The target was a bacterial four-helix bundle protein.

Target sequence: MKRQSDENNPVLTKSYDFALKIIEVYKILSDNKEYVLSKQVLRSGTSIGANVEEGIGGHTLRDFAAKFSIAYKEARESKYWLRLLRDSNYLKPEIANTRINDCEELIRLIGAILRTTKQKIADEEKKKNTKNTE

Starting nanobody, numbered sequentially along the chain: QVQLAESGGGLVQAGGSLRLSCAASGRTDGILEMGWFRQAPGKERDFVAGIDVIGGSTYYADSVKGRFTITRDNYKNTLYLQMDSLKPEDTAVYYCKGSVFDADTIRFYSVWGQGTLVTVSS

Folding the sequences together gives this model.
């Protein structure tokens, strides 16, 4: 986390680091012969960063918002799986709680970016509606 | 635009303390993350400590853990670095950095202050 944010976009850095941590969780669970929930958390946890990348690569504010909305939902889903894995004793609380905290950071960060983005979209819609009422 | 201004540097003896300040001004509502970096003469600029503005999580380089504390006053938009148990190795120019999202241009960018010199004498 330390030097990784020097030149990089923080949502790119944090979502990529989270994906690496989720792969570690997947390996732990696979070593303990858990093959079902581990795949679920692997998919959702690695999809956060993938959707962030697609959003940044897009051309419009609406495309950016759509991809970040998906990333937000994947982060919430990942938190759900991690809580299940912790509370079912598949994953030690020390590991699970750290990953849950990381996931909550992503939820807050992506949520803040989305709030700003959606406000900008709403402002652009007001400009269109004002022209129509002349 | 976001502007950052550091203050609080100076000369201090080993074992002493300093508090650095970084005032953020301008369009600060887009700031996502802030941090402190340092650059000793002839060396690369190194991460020291960071804080997530939205969530408040803090991060530290291994070399400063337990000695330095990063905090932020949300009301004043001011970042602090409390530096305790200072060592000659901590001598550097300290820079404040902000990571910003601008929805108008859909851009992520960094902003840096001009730096403040900290000298720790033995």
């Amino acid at each position: 986390m330390k030097r990784q944010s020097d030149e990089n976009n923080p949502v790119l850095t944090k979502s990529y680091d989270f994906a690496l941590k989720i792969i570690e969780v997947y390996k732990i669970l696979s070593d303990n012969k858990e093959y079902v929930l581990s795949k679920q958390v692997l998919r959702s946890g690695t999809s956060i960063g993938a959707n962030v990348e697609e959003g940044i690569g897009g051309h419009t504010l609406r495309d950016f918002a759509a991809k970040f909305s998906i990333a937000y939902k994947e982060a919430r889903e990942s938190k759900y799986w991690l809580r299940l894995l912790r509370d079912s004793n598949y994953l030690k609380p020390e590991i699970a709680n750290t990953r849950i905290n990381d996931c909550e950071e992503l939820i807050r960060l992506i949520g803040a970016i989305l709030r700003t983005t959606k406000q900008k979209i709403a402002d652009e819609e007001k400009k269109k509606n004002t022209k129509n009422t002349e | 635009q976001v502007q950052l201004a550091e203050s609080g540097g100076g000369l201090v003896q080993a074992g002493g303390s300093l508090r650095l300040s970084c005032a953020a001004s301008g369009r600060t509502d887009g700031i996502l993350e802030m941090g402190w970096f340092r650059q000793a003469p002839g060396k690369e600029r190194d991460f020291v400590a960071g804080i997530d503005v939205i969530g408040g999580s803090t991060y530290y380089a291994d070399s400063v853990k337990g000695r330095f504390t990063i905090t932020r006053d949300n009301y004043k938009n001011t970042l602090y670095l409390q530096m305790d148990s200072l060592k000659p190795e901590d001598t550097a120019v300290y820079y404040c950095k902000g990571s910003v999202f601008d929805a108008d241009t859909i851009r992520f960018y960094s902003v840096w202050g001009q730096g403040t010199l900290v000298t720790v004498s033995s």

All structures and outcomes here were computed by a model, not measured in an experiment.

The p.Ile54Pro, p.Ser57Thr, p.Ala103Val variant was a keeper, predicted to bind far better than the starting nanobody, and became the reference. In CDR2, Pro54 added target Leu109 to isoleucine's contacts with Arg108 and Ala112, while position 57 switched its hydrogen bond from target Glu105 to Arg108. In CDR3, Val103 reached beyond target Thr116 to Leu61 and Lys120. Fuller nonpolar contact probably helped, though no edit could be credited alone.

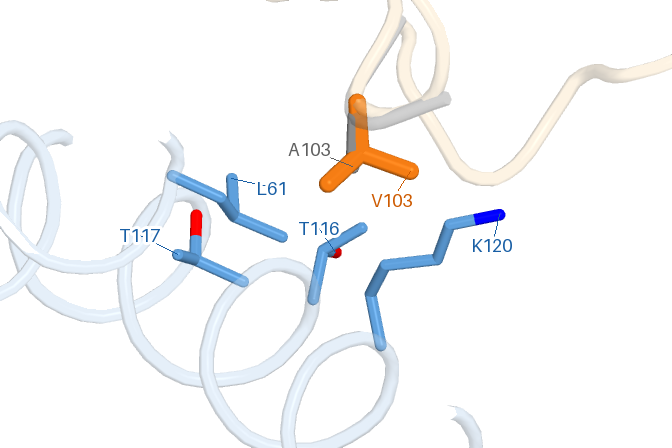
Binder edit p.Ala103Val near target Leu61, Thr116, Thr117 and Lys120, with the old side chain gray, the new one orange and target residues blue. These views use one predicted model apiece and draw its polar contacts as dashes; the discussion ignores those that don't recur across predictions.

Once p.Asp104Pro was made, the predicted interaction was severely undermined. This CDR3 aspartate had formed a salt bridge with target Lys120, which proline only grazed. Losing the charge pair was the likely cost, perhaps compounded by proline's constraint on the backbone.

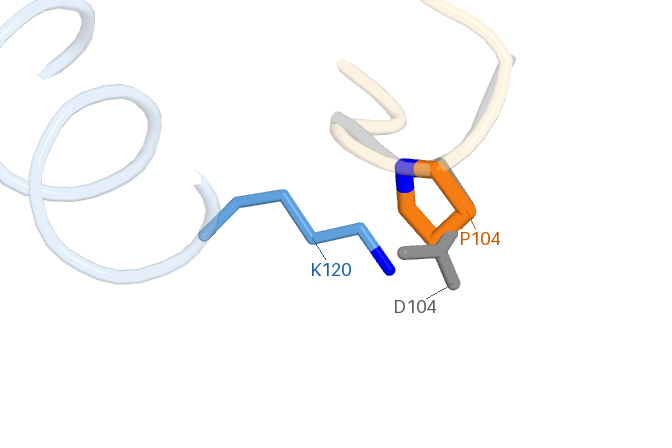
Binder edit p.Asp104Pro near target Lys120.

With p.Phe108Arg, predicted binding went down sharply. The CDR3 phenylalanine had nestled against target Asn9, Ile56, Phe64 and Ile113, whereas arginine could not be placed reliably. This largely hydrophobic patch presumably suited an aromatic ring much better than a charged group.

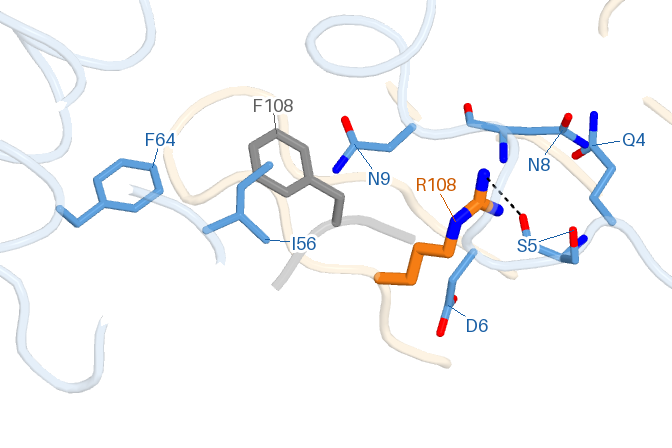
Binder edit p.Phe108Arg near target Asn9, Ile56 and Phe64.

The edit p.Asp52Ile was an upgrade to predicted binding and was carried into the reference. The CDR2 aspartate had paired with target Lys14 but sat close to the like-charged Glu105. Isoleucine lay against both and against Leu109. Removing the repulsion and adding nonpolar contact apparently outweighed the loss of its own salt bridge and the one from binder Glu33 to target Lys14.

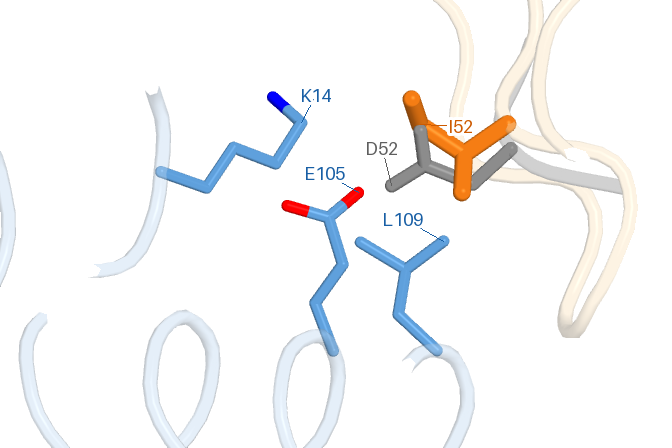
Binder edit p.Asp52Ile near target Lys14, Glu105 and Leu109.

After p.Tyr59Asn, the binder was predicted to hold on about as tightly as the reference, which stayed in place. The CDR2 tyrosine had hydrogen-bonded to target Lys14 and Glu105, while asparagine made no lasting contact. Binder Glu33 regained its salt bridge to target Lys14, but the tyrosine's bonds may simply have been worth little.

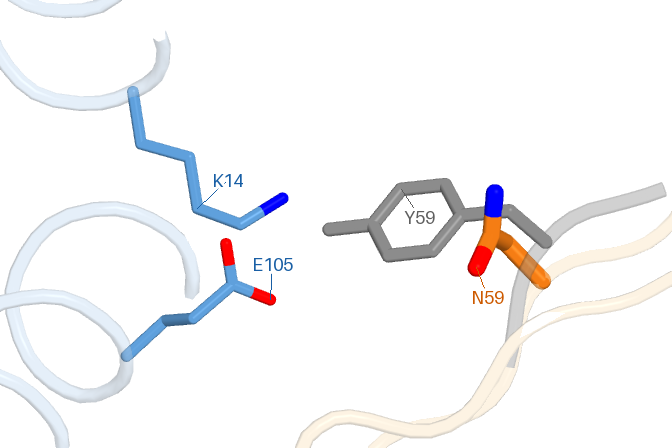
Binder edit p.Tyr59Asn near target Lys14 and Glu105.

Following p.Glu33Lys, p.Ile52Gly and p.Lys97Phe, predicted affinity decreased steeply. In CDR1, position 33 lost its contact with target Pro10. Gly52 gave up target Lys14, Glu105 and Leu109, and binder Pro54 also came away from the target. Position 97 in CDR3 was marginal with either residue. The loss of CDR2 packing was a plausible cause, but the edits were not separated.

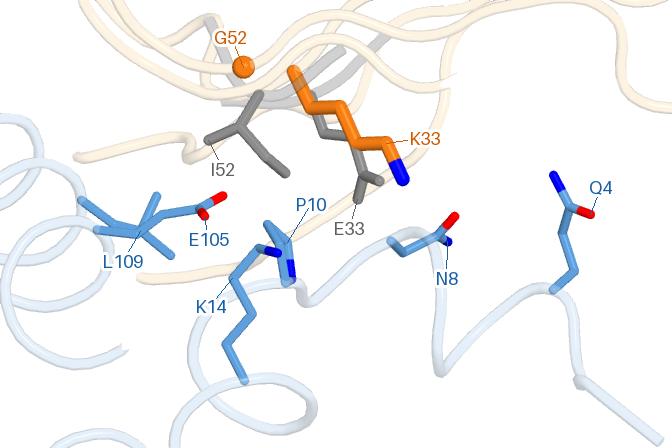
Binder edits p.Ile52Gly and p.Glu33Lys near target Pro10, Lys14, Glu105 and Leu109.

The p.Ile52Asn, p.Pro54Gln, p.Lys97Tyr variant was dropped, with far worse predicted binding. Asn52 exchanged isoleucine's packing for a hydrogen bond to target Glu105. Gln54 gained a hydrogen bond to target Arg115 but lost Leu109, and Tyr97 found no stable partner. Binder Glu33 bridged to target Lys14 while approaching the like-charged Glu105. Together, the new polar contacts seemed a poor substitute for nonpolar ones.

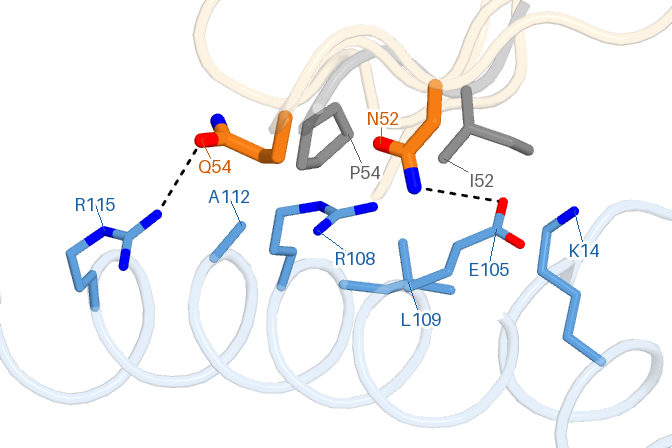
Binder edits p.Pro54Gln and p.Ile52Asn near target Glu105, Leu109 and Arg115.

Once p.Thr57His, p.Val103Tyr and p.Ile106Ser were made, the modelled interaction was greatly weakened. His57 rested against target Glu105, which threonine had only brushed in the reference. Tyr103 kept target Thr116 and Lys120 but lost Leu61 and Thr117. In CDR3, Ser106 kept target Phe64 but lost Thr60 and Leu61. Thinner hydrophobic contact along this loop may have been responsible, though the blame could not be divided.

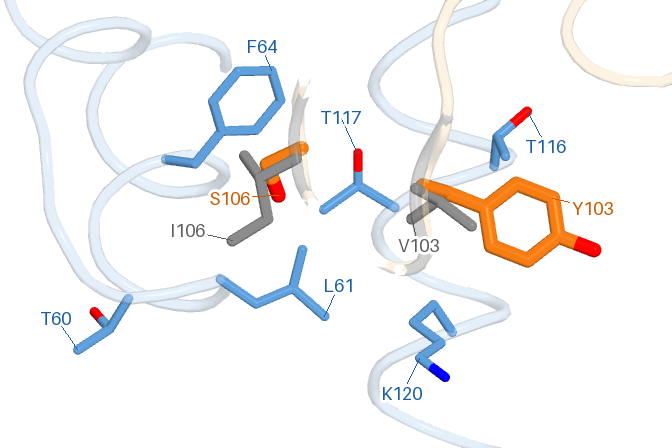
Binder edits p.Val103Tyr and p.Ile106Ser near target Thr60, Leu61, Phe64 and Thr117.

With p.Phe101Leu, predicted binding went down. The CDR3 phenylalanine had touched target Phe64 and Ile113; leucine kept Ile113 and picked up Thr116 but no longer reached Phe64. Binder Val103 also lost target Leu61 and Lys120, although other CDR3 residues made new contacts with that lysine. The aromatic ring seemed to fit better, so hydrophobicity alone was probably not enough.

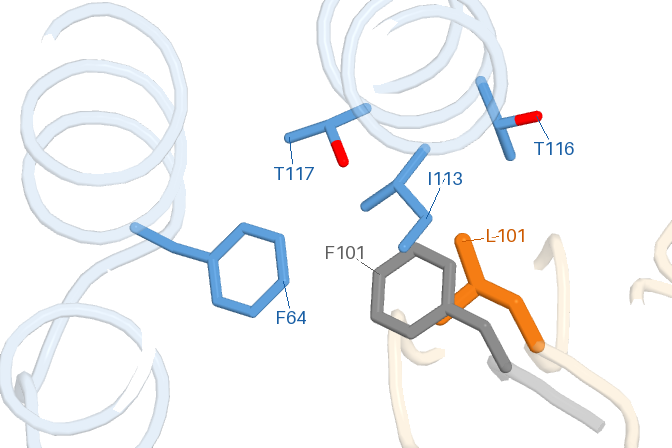
Binder edit p.Phe101Leu near target Phe64, Ile113 and Thr116.

The combination of p.Gly55Ser, p.Tyr59Lys and p.Ser99Met was neutral for predicted binding and was not kept. Ser55 in CDR2 made fuller contact with target Arg108 than glycine had, and Met99 in CDR3 met target Pro10 as serine had. Lys59 lost the tyrosine's hydrogen bonds, while binder Glu33 again paired with target Lys14. Small gains and losses may have cancelled.

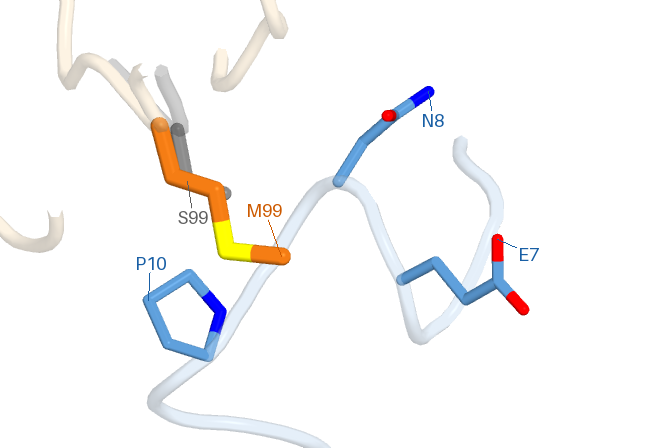
Binder edit p.Ser99Met near target Glu7, Asn8 and Pro10.

After p.Ile52Tyr, the binder's predicted hold was about as tight as that of the reference, so isoleucine stayed. Tyrosine preserved the contacts with target Lys14, Glu105 and Leu109 and extended to Gln4. The site appeared to accept another bulky, largely nonpolar side chain without rewarding the extra reach.

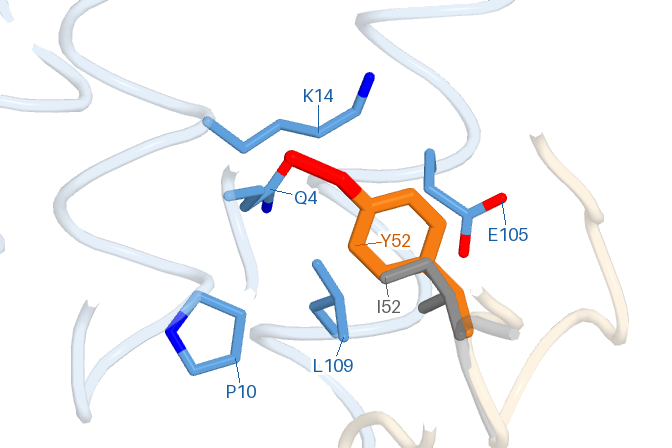
Binder edit p.Ile52Tyr near target Gln4, Lys14, Glu105 and Leu109.

Following p.Gly55Ala, predicted affinity increased, and this candidate became the reference. Glycine had hardly reached target Arg108, whereas alanine sat against both Arg108 and Glu105. Binder Thr57 gained a hydrogen bond to target Glu105, although binder Val103 lost target Leu61. The added methyl group probably filled a small gap and may have steadied CDR2.

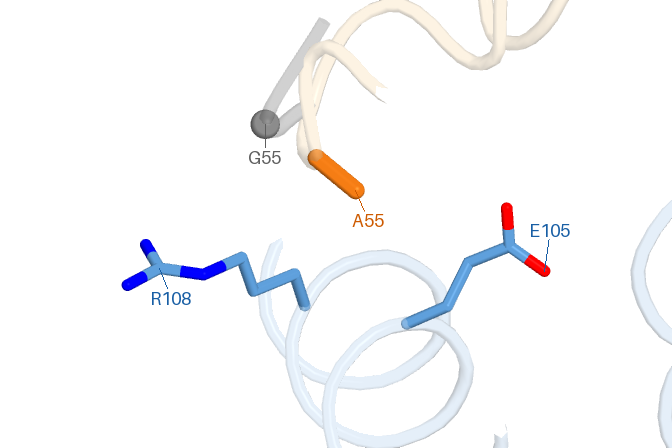
Binder edit p.Gly55Ala near target Glu105 and Arg108.

The p.Ile52Thr variant was dropped, being predicted to bind far worse. Threonine touched and hydrogen-bonded to target Glu105 but lost isoleucine's contact with Lys14, and binder Ala55 slipped away from target Glu105. The salt bridge from binder Glu33 returned without rescuing the candidate. Threonine branches like isoleucine, so its smaller size and polarity were the likely problems.

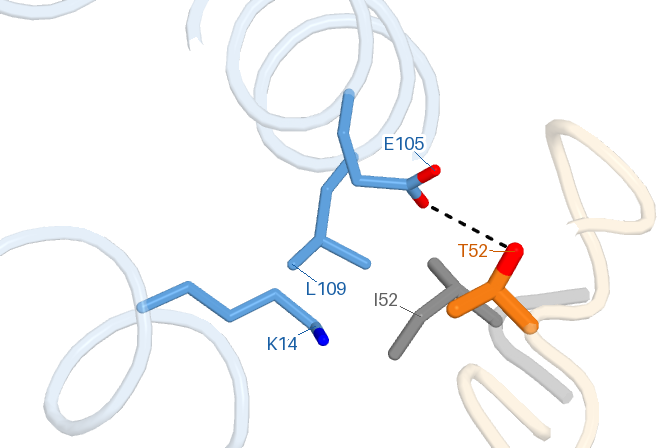
Binder edit p.Ile52Thr near target Lys14, Glu105 and Leu109.

Once p.Tyr59Glu was made, the predicted interaction was preserved at about the level of the reference, which was retained. Tyrosine had both touched and hydrogen-bonded to target Lys14 and Glu105, while glutamate only skimmed Lys14. With the asparagine and lysine candidates, this suggested that position 59 contributed less than its contacts implied.

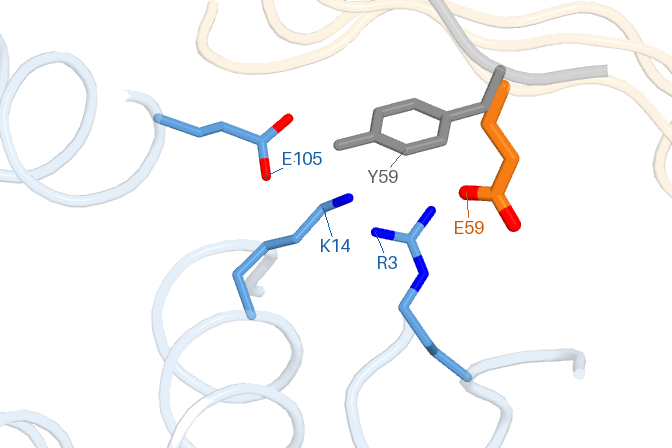
Binder edit p.Tyr59Glu near target Lys14 and Glu105.

With p.Ile52Asp, predicted binding fell sharply. Restoring aspartate replaced isoleucine's packing with a salt bridge to target Lys14, and binder Glu33 recovered its bridge too. However, the carboxylate again lay near target Glu105, and binder Thr57 lost its hydrogen bond to that residue. The reversal supported the inference that nonpolar bulk suited this site better than a negative charge.

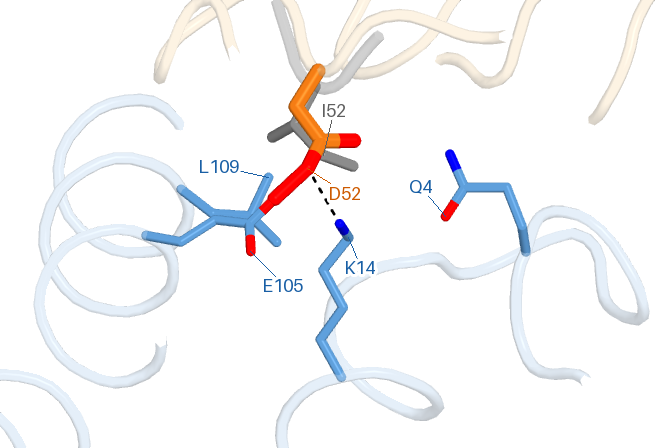
Binder edit p.Ile52Asp near target Lys14, Glu105 and Leu109.

The best design overall carried p.Asp52Ile, p.Ile54Pro, p.Gly55Ala, p.Ser57Thr and p.Ala103Val. It was predicted to bind far better than the starting nanobody, with a confidently modelled interface.

Final sequence: QVQLAESGGGLVQAGGSLRLSCAASGRTDGILEMGWFRQAPGKERDFVAGIIVPAGTTYYADSVKGRFTITRDNYKNTLYLQMDSLKPEDTAVYYCKGSVFDVDTIRFYSVWGQGTLVTVSS

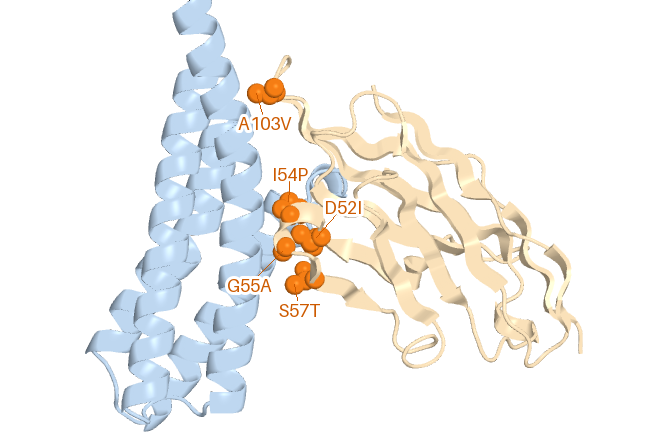
The whole final complex, with the target pale blue, the binder pale orange and side chains that differ from the start as orange spheres.

In CDR3, the predictions favored aromatic rings at binder positions 101 and 108 against target Phe64 and Ile113, and an aspartate at 104 to pair with target Lys120. Binder Val103 and Ile106 extended the nonpolar surface, though neither was tested alone. In CDR2, they favored a bulky, largely nonpolar residue at 52 across target Lys14 and Glu105, and alanine over glycine at 55 beside target Glu105 and Arg108. Binder Pro54 and Thr57 were supported only as part of a combination, and position 59 tolerated varied side chains. The predictions argued against arginine at binder position 108, leucine at 101, proline at 104, and small polar or acidic residues at 52, even when these offered a new hydrogen bond or salt bridge.